A binder for the regulatory protein BlaI from Planctomycetota faces a chemical problem: the site mixes charged, hydroxyl-bearing and nonpolar side chains across helices and loops, and any polar group it covers must give up some contact with water. Here a 67-residue minibinder is altered one candidate at a time, each compared with the best design so far, called the parent. All structures and binding effects described are computed, not measured.

Target sequence: MKLGGRQLSVMRVLWEHGEATVAEVQQFLDTDPPLAYSTVATVLSRMERKGLIAHRTKDRQYCYRPVVSKDGAGQSLVGELVDRVFGGSPAELVNHLLASDQIDKDELERIKELVIEHAKRTRRNP

Starting binder: SEEEEQHYSQMFELLQEAAAEGEDLEEIASLHGISAESFRANREEFARILRTGSREEFIELMRRLLQ

Q: Suppose the binder's loop residue Glu23 is changed to Tyr. The starting design has no reliable placement on the target, so its contacts are unknown. What would happen to binding?

A: It would probably weaken. This candidate cannot be placed reliably either, so contacts do not explain the result. The starting design remains the parent.

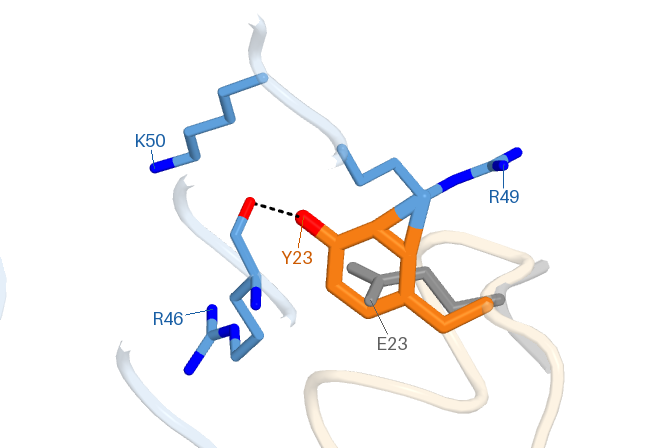
Glu23 to Tyr near target Arg46, Arg49 and Lys50, with the old binder laid onto the new pose, the old side chain gray, the new one orange and target residues blue. Dashes in these pictures mark polar contacts in a single prediction; the discussion ignores those that don't recur across predictions.

Q: Is predicted binding worse or better with Gln6 to Asp and His7 to Glu, two first-helix positions whose contacts are likewise unknown?

A: Far better, and a defined pose emerges. Asp6 rests against target Pro33, while Glu7 lies against target Ala36 and hydrogen-bonds to Ser38. These contacts may fix the helix in place, though neither substitution can be credited alone. Both are carried forward.

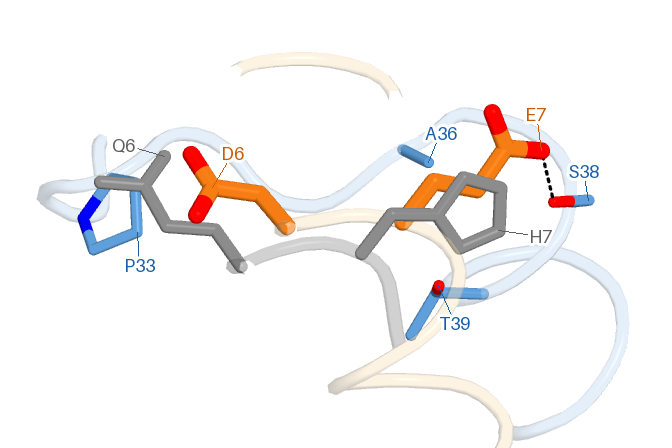
Gln6 to Asp and His7 to Glu, with target Pro33, Ala36, Ser38 and Thr39.

Q: In the first helix, Gln10 hydrogen-bonds to the target's backbone at Pro34 and Ala36 and to Thr39, and lies against Leu35 and Thr39. Binder Glu13 grazes target Arg6. Does Gln10 to Ala with Glu13 to Gln weaken predicted binding, as my colleague thinks?

A: Yes, greatly, and the pose becomes uncertain. Losing the hydrogen bonds of Gln10 is a plausible cause, although the substitutions are not separated. The parent stays.

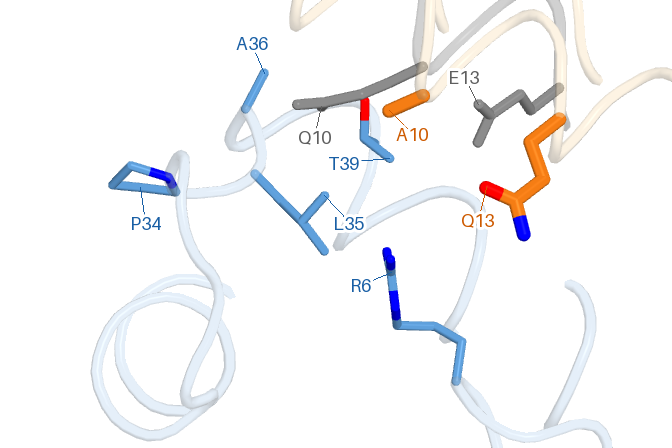
Gln10 to Ala and Glu13 to Gln, with target Arg6, Pro34, Leu35, Ala36 and Thr39.

Q: Suppose first-helix Glu17, which forms a salt bridge with target Arg46, is changed to Met. What would happen?

A: Binding would likely weaken sharply, so the parent is kept. No dependable pose remains. Methionine is long but uncharged, which suggests that the charge pairing matters here.

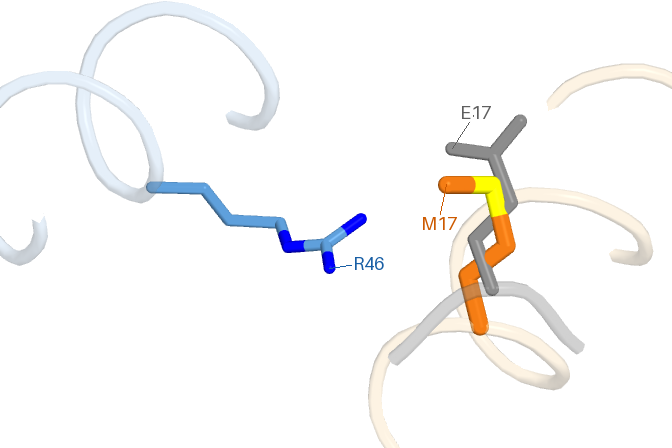
Glu17 to Met, with target Arg46.

Q: Is predicted binding worse or better with Glu7 to Ala and Gln10 to Glu? In the parent, Glu7 contacts target Ala36 and Ser38, and Gln10 engages the target's Pro34 to Ala36 loop and Thr39.

A: Far worse, with no settled pose, and the parent stands. Alanine cannot keep the side-chain bond to target Ser38, and charged glutamate lacks the amide hydrogens that glutamine can donate to a backbone carbonyl. Either loss could be responsible.

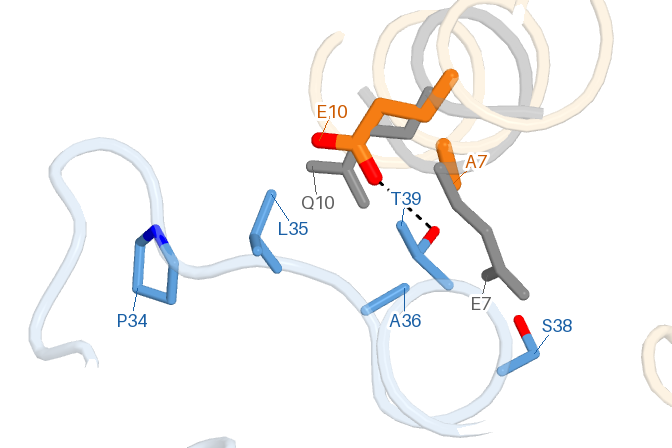
Glu7 to Ala and Gln10 to Glu, with target Pro34, Leu35, Ala36, Ser38 and Thr39.

Q: First-helix Glu2 has no lasting target contact, while second-helix His32 touches target Ser38 and hydrogen-bonds to Thr42. My colleague expects poorer binding from Glu2 to Gln with His32 to Asn. Is that so?

A: No, predicted binding is comparable, and the parent is unchanged. Asn32 hydrogen-bonds to target Ser38 and Thr42, perhaps making up for the lost ring.

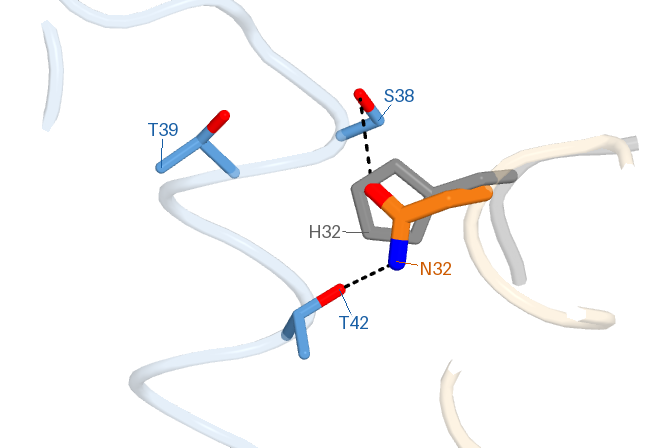
His32 to Asn, with target Ser38, Thr39 and Thr42.

Q: Suppose Leu14 to Gln and Glu17 to Gln are introduced into the first helix, where Leu14 lies against target Thr39 and Thr42 and Glu17 pairs with target Arg46. What would follow?

A: Binding would probably be much weaker, and the candidate is dropped. It has no trustworthy pose. Removing the charge at position 17 again accompanies a large loss, though the change at 14 may contribute.

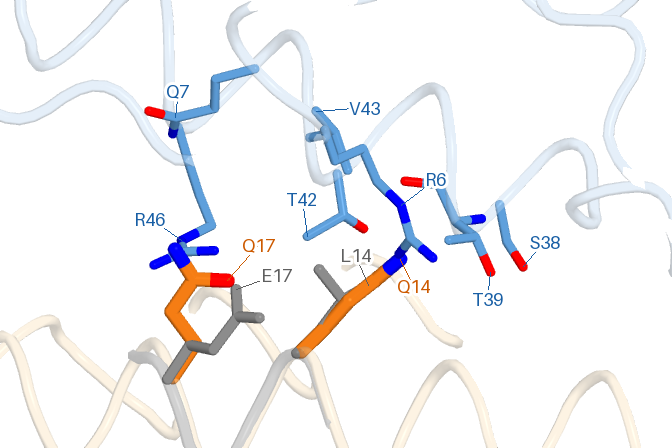
Leu14 to Gln and Glu17 to Gln, laid onto the parent's pose, with target residues including Thr39, Thr42 and Arg46.

Q: Second-helix Leu31 sits against target Thr42. Is predicted binding worse or better with Leu31 to Tyr?

A: Worse, so the parent stays. Tyr31 touches and hydrogen-bonds to target Ser45 instead, while binder Asp6 loses contact with target Pro33. The bulky ring may shift the binder, so that a bond gained locally costs packing elsewhere.

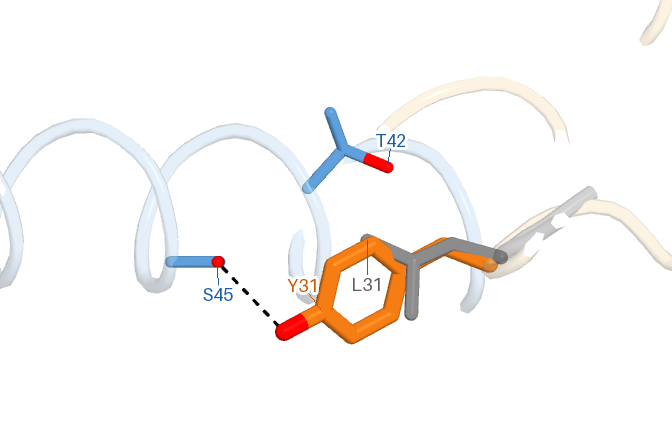
Leu31 to Tyr, with target Thr42 and Ser45.

Q: Binder Glu2 still has no steady partner, and His32 contacts target Ser38 and Thr42. Is it true, as my colleague thinks, that Glu2 to Gln with His32 to Tyr lowers predicted binding?

A: No, this candidate is predicted to bind more strongly, and it becomes the parent with both substitutions. Tyr32 spreads across target Ser38, Thr39 and Thr42 and hydrogen-bonds to Thr39, while binder Glu27 gains packing against target Arg49. Since Gln2 brings no gain alongside Asn32, the larger ring is the likely source.

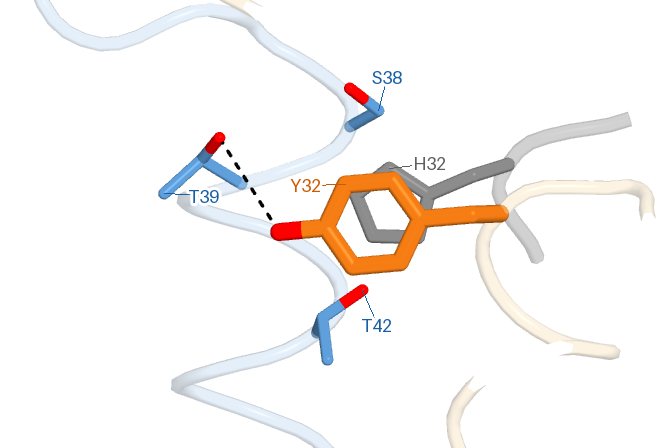
His32 to Tyr, with target Ser38, Thr39 and Thr42.

Q: Suppose the second helix receives Glu27 to Ala and Leu31 to Arg. Glu27 lies along target Arg49 in a salt bridge, and Leu31 touches target Thr42. What would happen?

A: Binding would likely weaken, and neither substitution is kept. Ala27 has no stable contact, while Arg31 still touches target Thr42 and hydrogen-bonds to the backbone of Ala41. The lost salt bridge, or extra positive charge near an arginine-rich surface, could explain the decline.

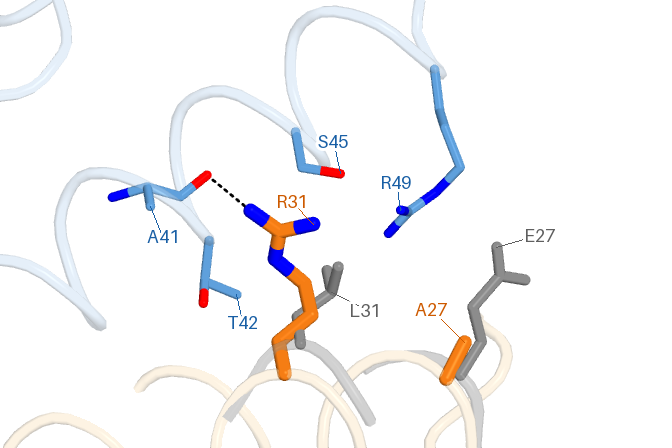
Glu27 to Ala and Leu31 to Arg, with target Ala41, Thr42, Ser45 and Arg49.

Q: In the current parent, Leu14 rests against target Thr42 and Arg46. Is predicted binding worse or better with Leu14 to Glu?

A: Better, making this the new parent. Glu14 forms salt bridges with target Arg6 and Arg46 and touches Val43. Target Arg6 also gains packing from binder Gln10 and a salt bridge from binder Glu13, and binder Glu17 settles against target Arg46. An acid apparently suits the space between these arginines better than a hydrocarbon does.

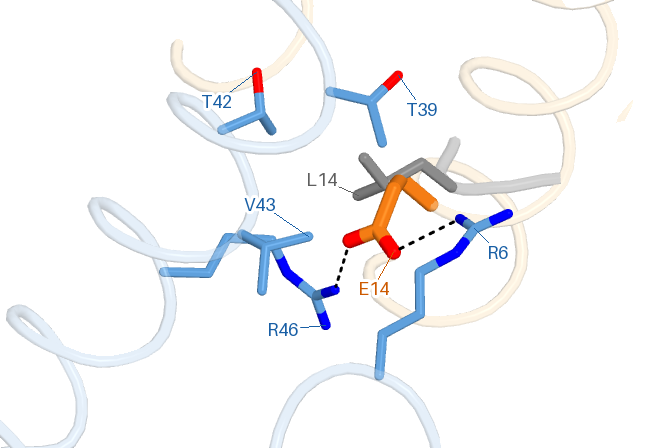
Leu14 to Glu, with target Arg6, Thr39, Thr42, Val43 and Arg46.

Q: Binder Asp6 touches target Pro33, and binder Leu31 now touches target Thr42 and Ser45. My colleague expects Asp6 to Ile with Leu31 to Gln to bind more poorly. Do the predictions agree?

A: No, computed binding is about the same, and the parent is retained. Ile6 still meets target Pro33 and Gln31 hydrogen-bonds to target Ser45, though binder Gln10 loses its packing against target Arg6. Both positions seem to allow some variety, unless opposing effects cancel.

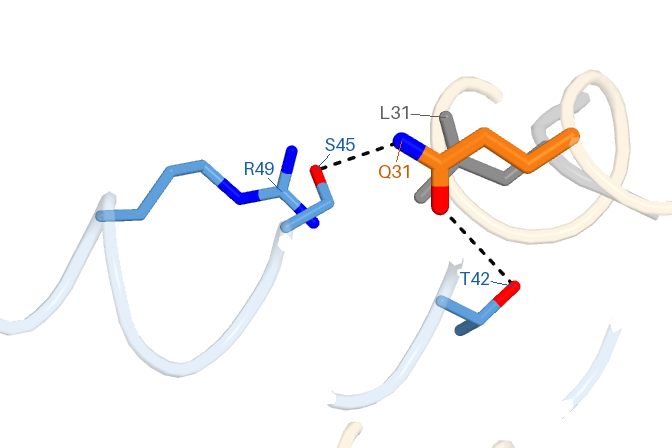
Leu31 to Gln, with target Thr42, Ser45 and Arg49.

Q: Suppose binder Tyr32, which covers target Ser38, Thr39 and Thr42 and hydrogen-bonds to Thr39, is changed to Phe. What would happen to binding?

A: Probably little change at all, and tyrosine stays. Phe32 covers the same residues without the hydrogen bond, suggesting that the ring matters more than its hydroxyl.

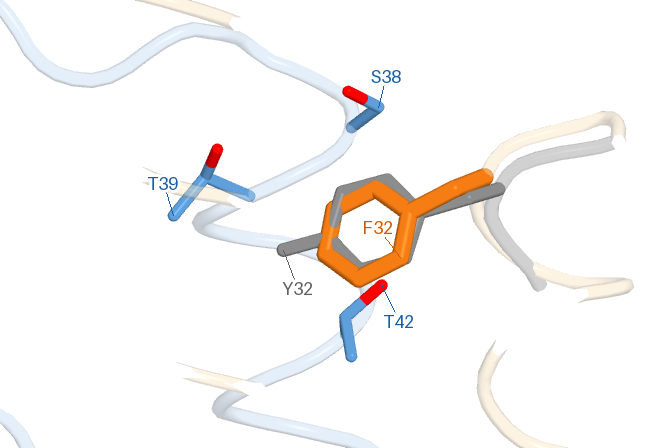
Tyr32 to Phe, with target Ser38, Thr39 and Thr42.

Q: Is predicted binding worse or better with Glu14 to Asn and Tyr32 to Asn? Glu14 bridges target Arg6 and Arg46, and Tyr32 spans target Ser38, Thr39 and Thr42.

A: Far worse, leaving the parent in place. Asn14 touches target Thr42 and Asn32 hydrogen-bonds to it, while binder Gln10 and Leu31 lose their packing against target Arg6 and Thr42, respectively. Short neutral amides probably replace neither the charge nor the ring, though their shares of the loss are unknown.

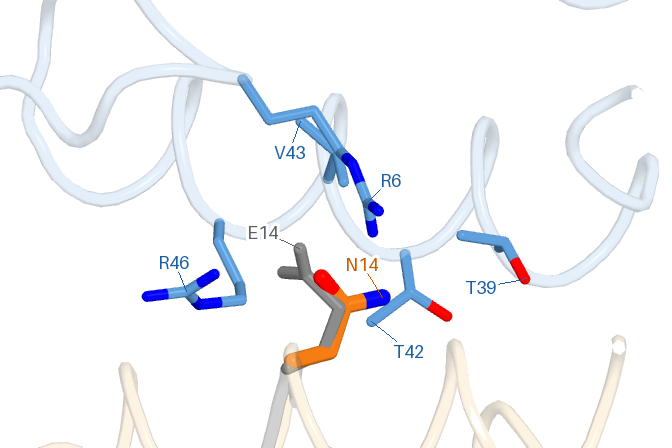
Glu14 to Asn, with target Arg6, Thr39, Thr42, Val43 and Arg46.

Q: Binder Gln10 bonds to the target's loop backbone and Thr39, and binder Leu31 meets target Thr42 and Ser45. Does Gln10 to Ala with Leu31 to Ala reduce predicted binding, as my colleague suspects?

A: Yes, by a wide margin, so the parent stands. Ala10 makes only a backbone hydrogen bond to target Arg6, and Ala31 scarcely reaches target Thr42. Binder Glu7 loses its bond to target Ser38, and binder Tyr32 its packing there. Binder Glu14 takes over packing against target Arg46 from binder Glu17, which gains a bond to the backbone of target Gly4. This rearrangement apparently cannot repay the loss of the longer side chains.

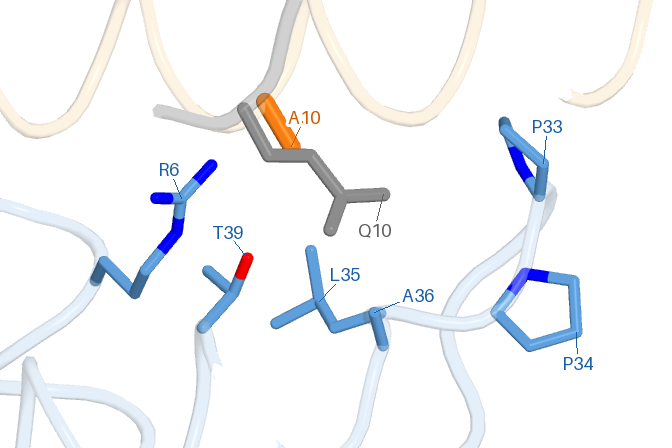
Gln10 to Ala, with target Arg6, Pro33 to Ala36, and Thr39.

Q: Suppose Gln10 to Ala is paired with Tyr32 to Asn, altering both the binder's link to the target loop and its ring over target Ser38, Thr39 and Thr42. What would happen?

A: Binding would likely fall steeply, and the candidate is set aside. The backbone of Ala10 again bonds to target Arg6, and Asn32 bonds to target Ser38 and Thr42. Binder Glu14 and Ala18 gain packing against target Arg46, but binder Leu31 loses its packing against target Thr42. Every candidate lacking Gln10 fares far worse, which points to its importance, although it is never changed alone.

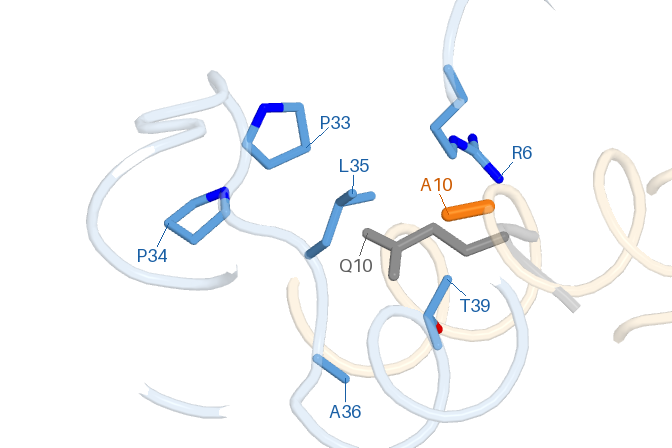
Gln10 to Ala, with target Arg6, Thr39 and the loop from Pro33 to Ala36.

The best design overall carries Glu2 to Gln, Gln6 to Asp, His7 to Glu, Leu14 to Glu and His32 to Tyr. It has a confidently modelled interface and is predicted to bind far better than the start.

Final binder: SQEEEDEYSQMFEELQEAAAEGEDLEEIASLYGISAESFRANREEFARILRTGSREEFIELMRRLLQ

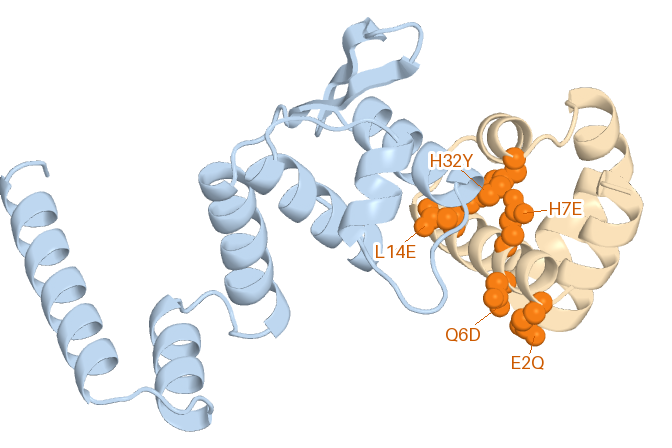
The final complex, with the target pale blue, the binder pale orange and side chains that differ from the start as orange spheres.

For this target, the predictions favor acidic side chains facing its basic ones. Binder Glu14 lies between target Arg6 and Arg46, and binder Glu17 pairs with Arg46. Around them, binder Glu13, Glu21, Glu23 and Glu27 add salt bridges across target Arg6, Arg46, Arg49 and Lys50, and binder Ile28 rests against Arg46.

Along the target's loop, they favor glutamine at binder position 10 for hydrogen bonds to the backbone, supported by Glu7 and by a side chain at 6, aspartate or isoleucine, that reaches target Pro33. Over target Ser38, Thr39 and Thr42, they favor tyrosine or phenylalanine at binder position 32, beside leucine or possibly glutamine at 31.

They disfavor removing the charge at binder position 17 and placing tyrosine at 23 or 31. On the less certain evidence of paired substitutions, they also disfavor replacing Gln10, putting neutral amides at 14, and combining the loss of Glu27 with arginine at 31.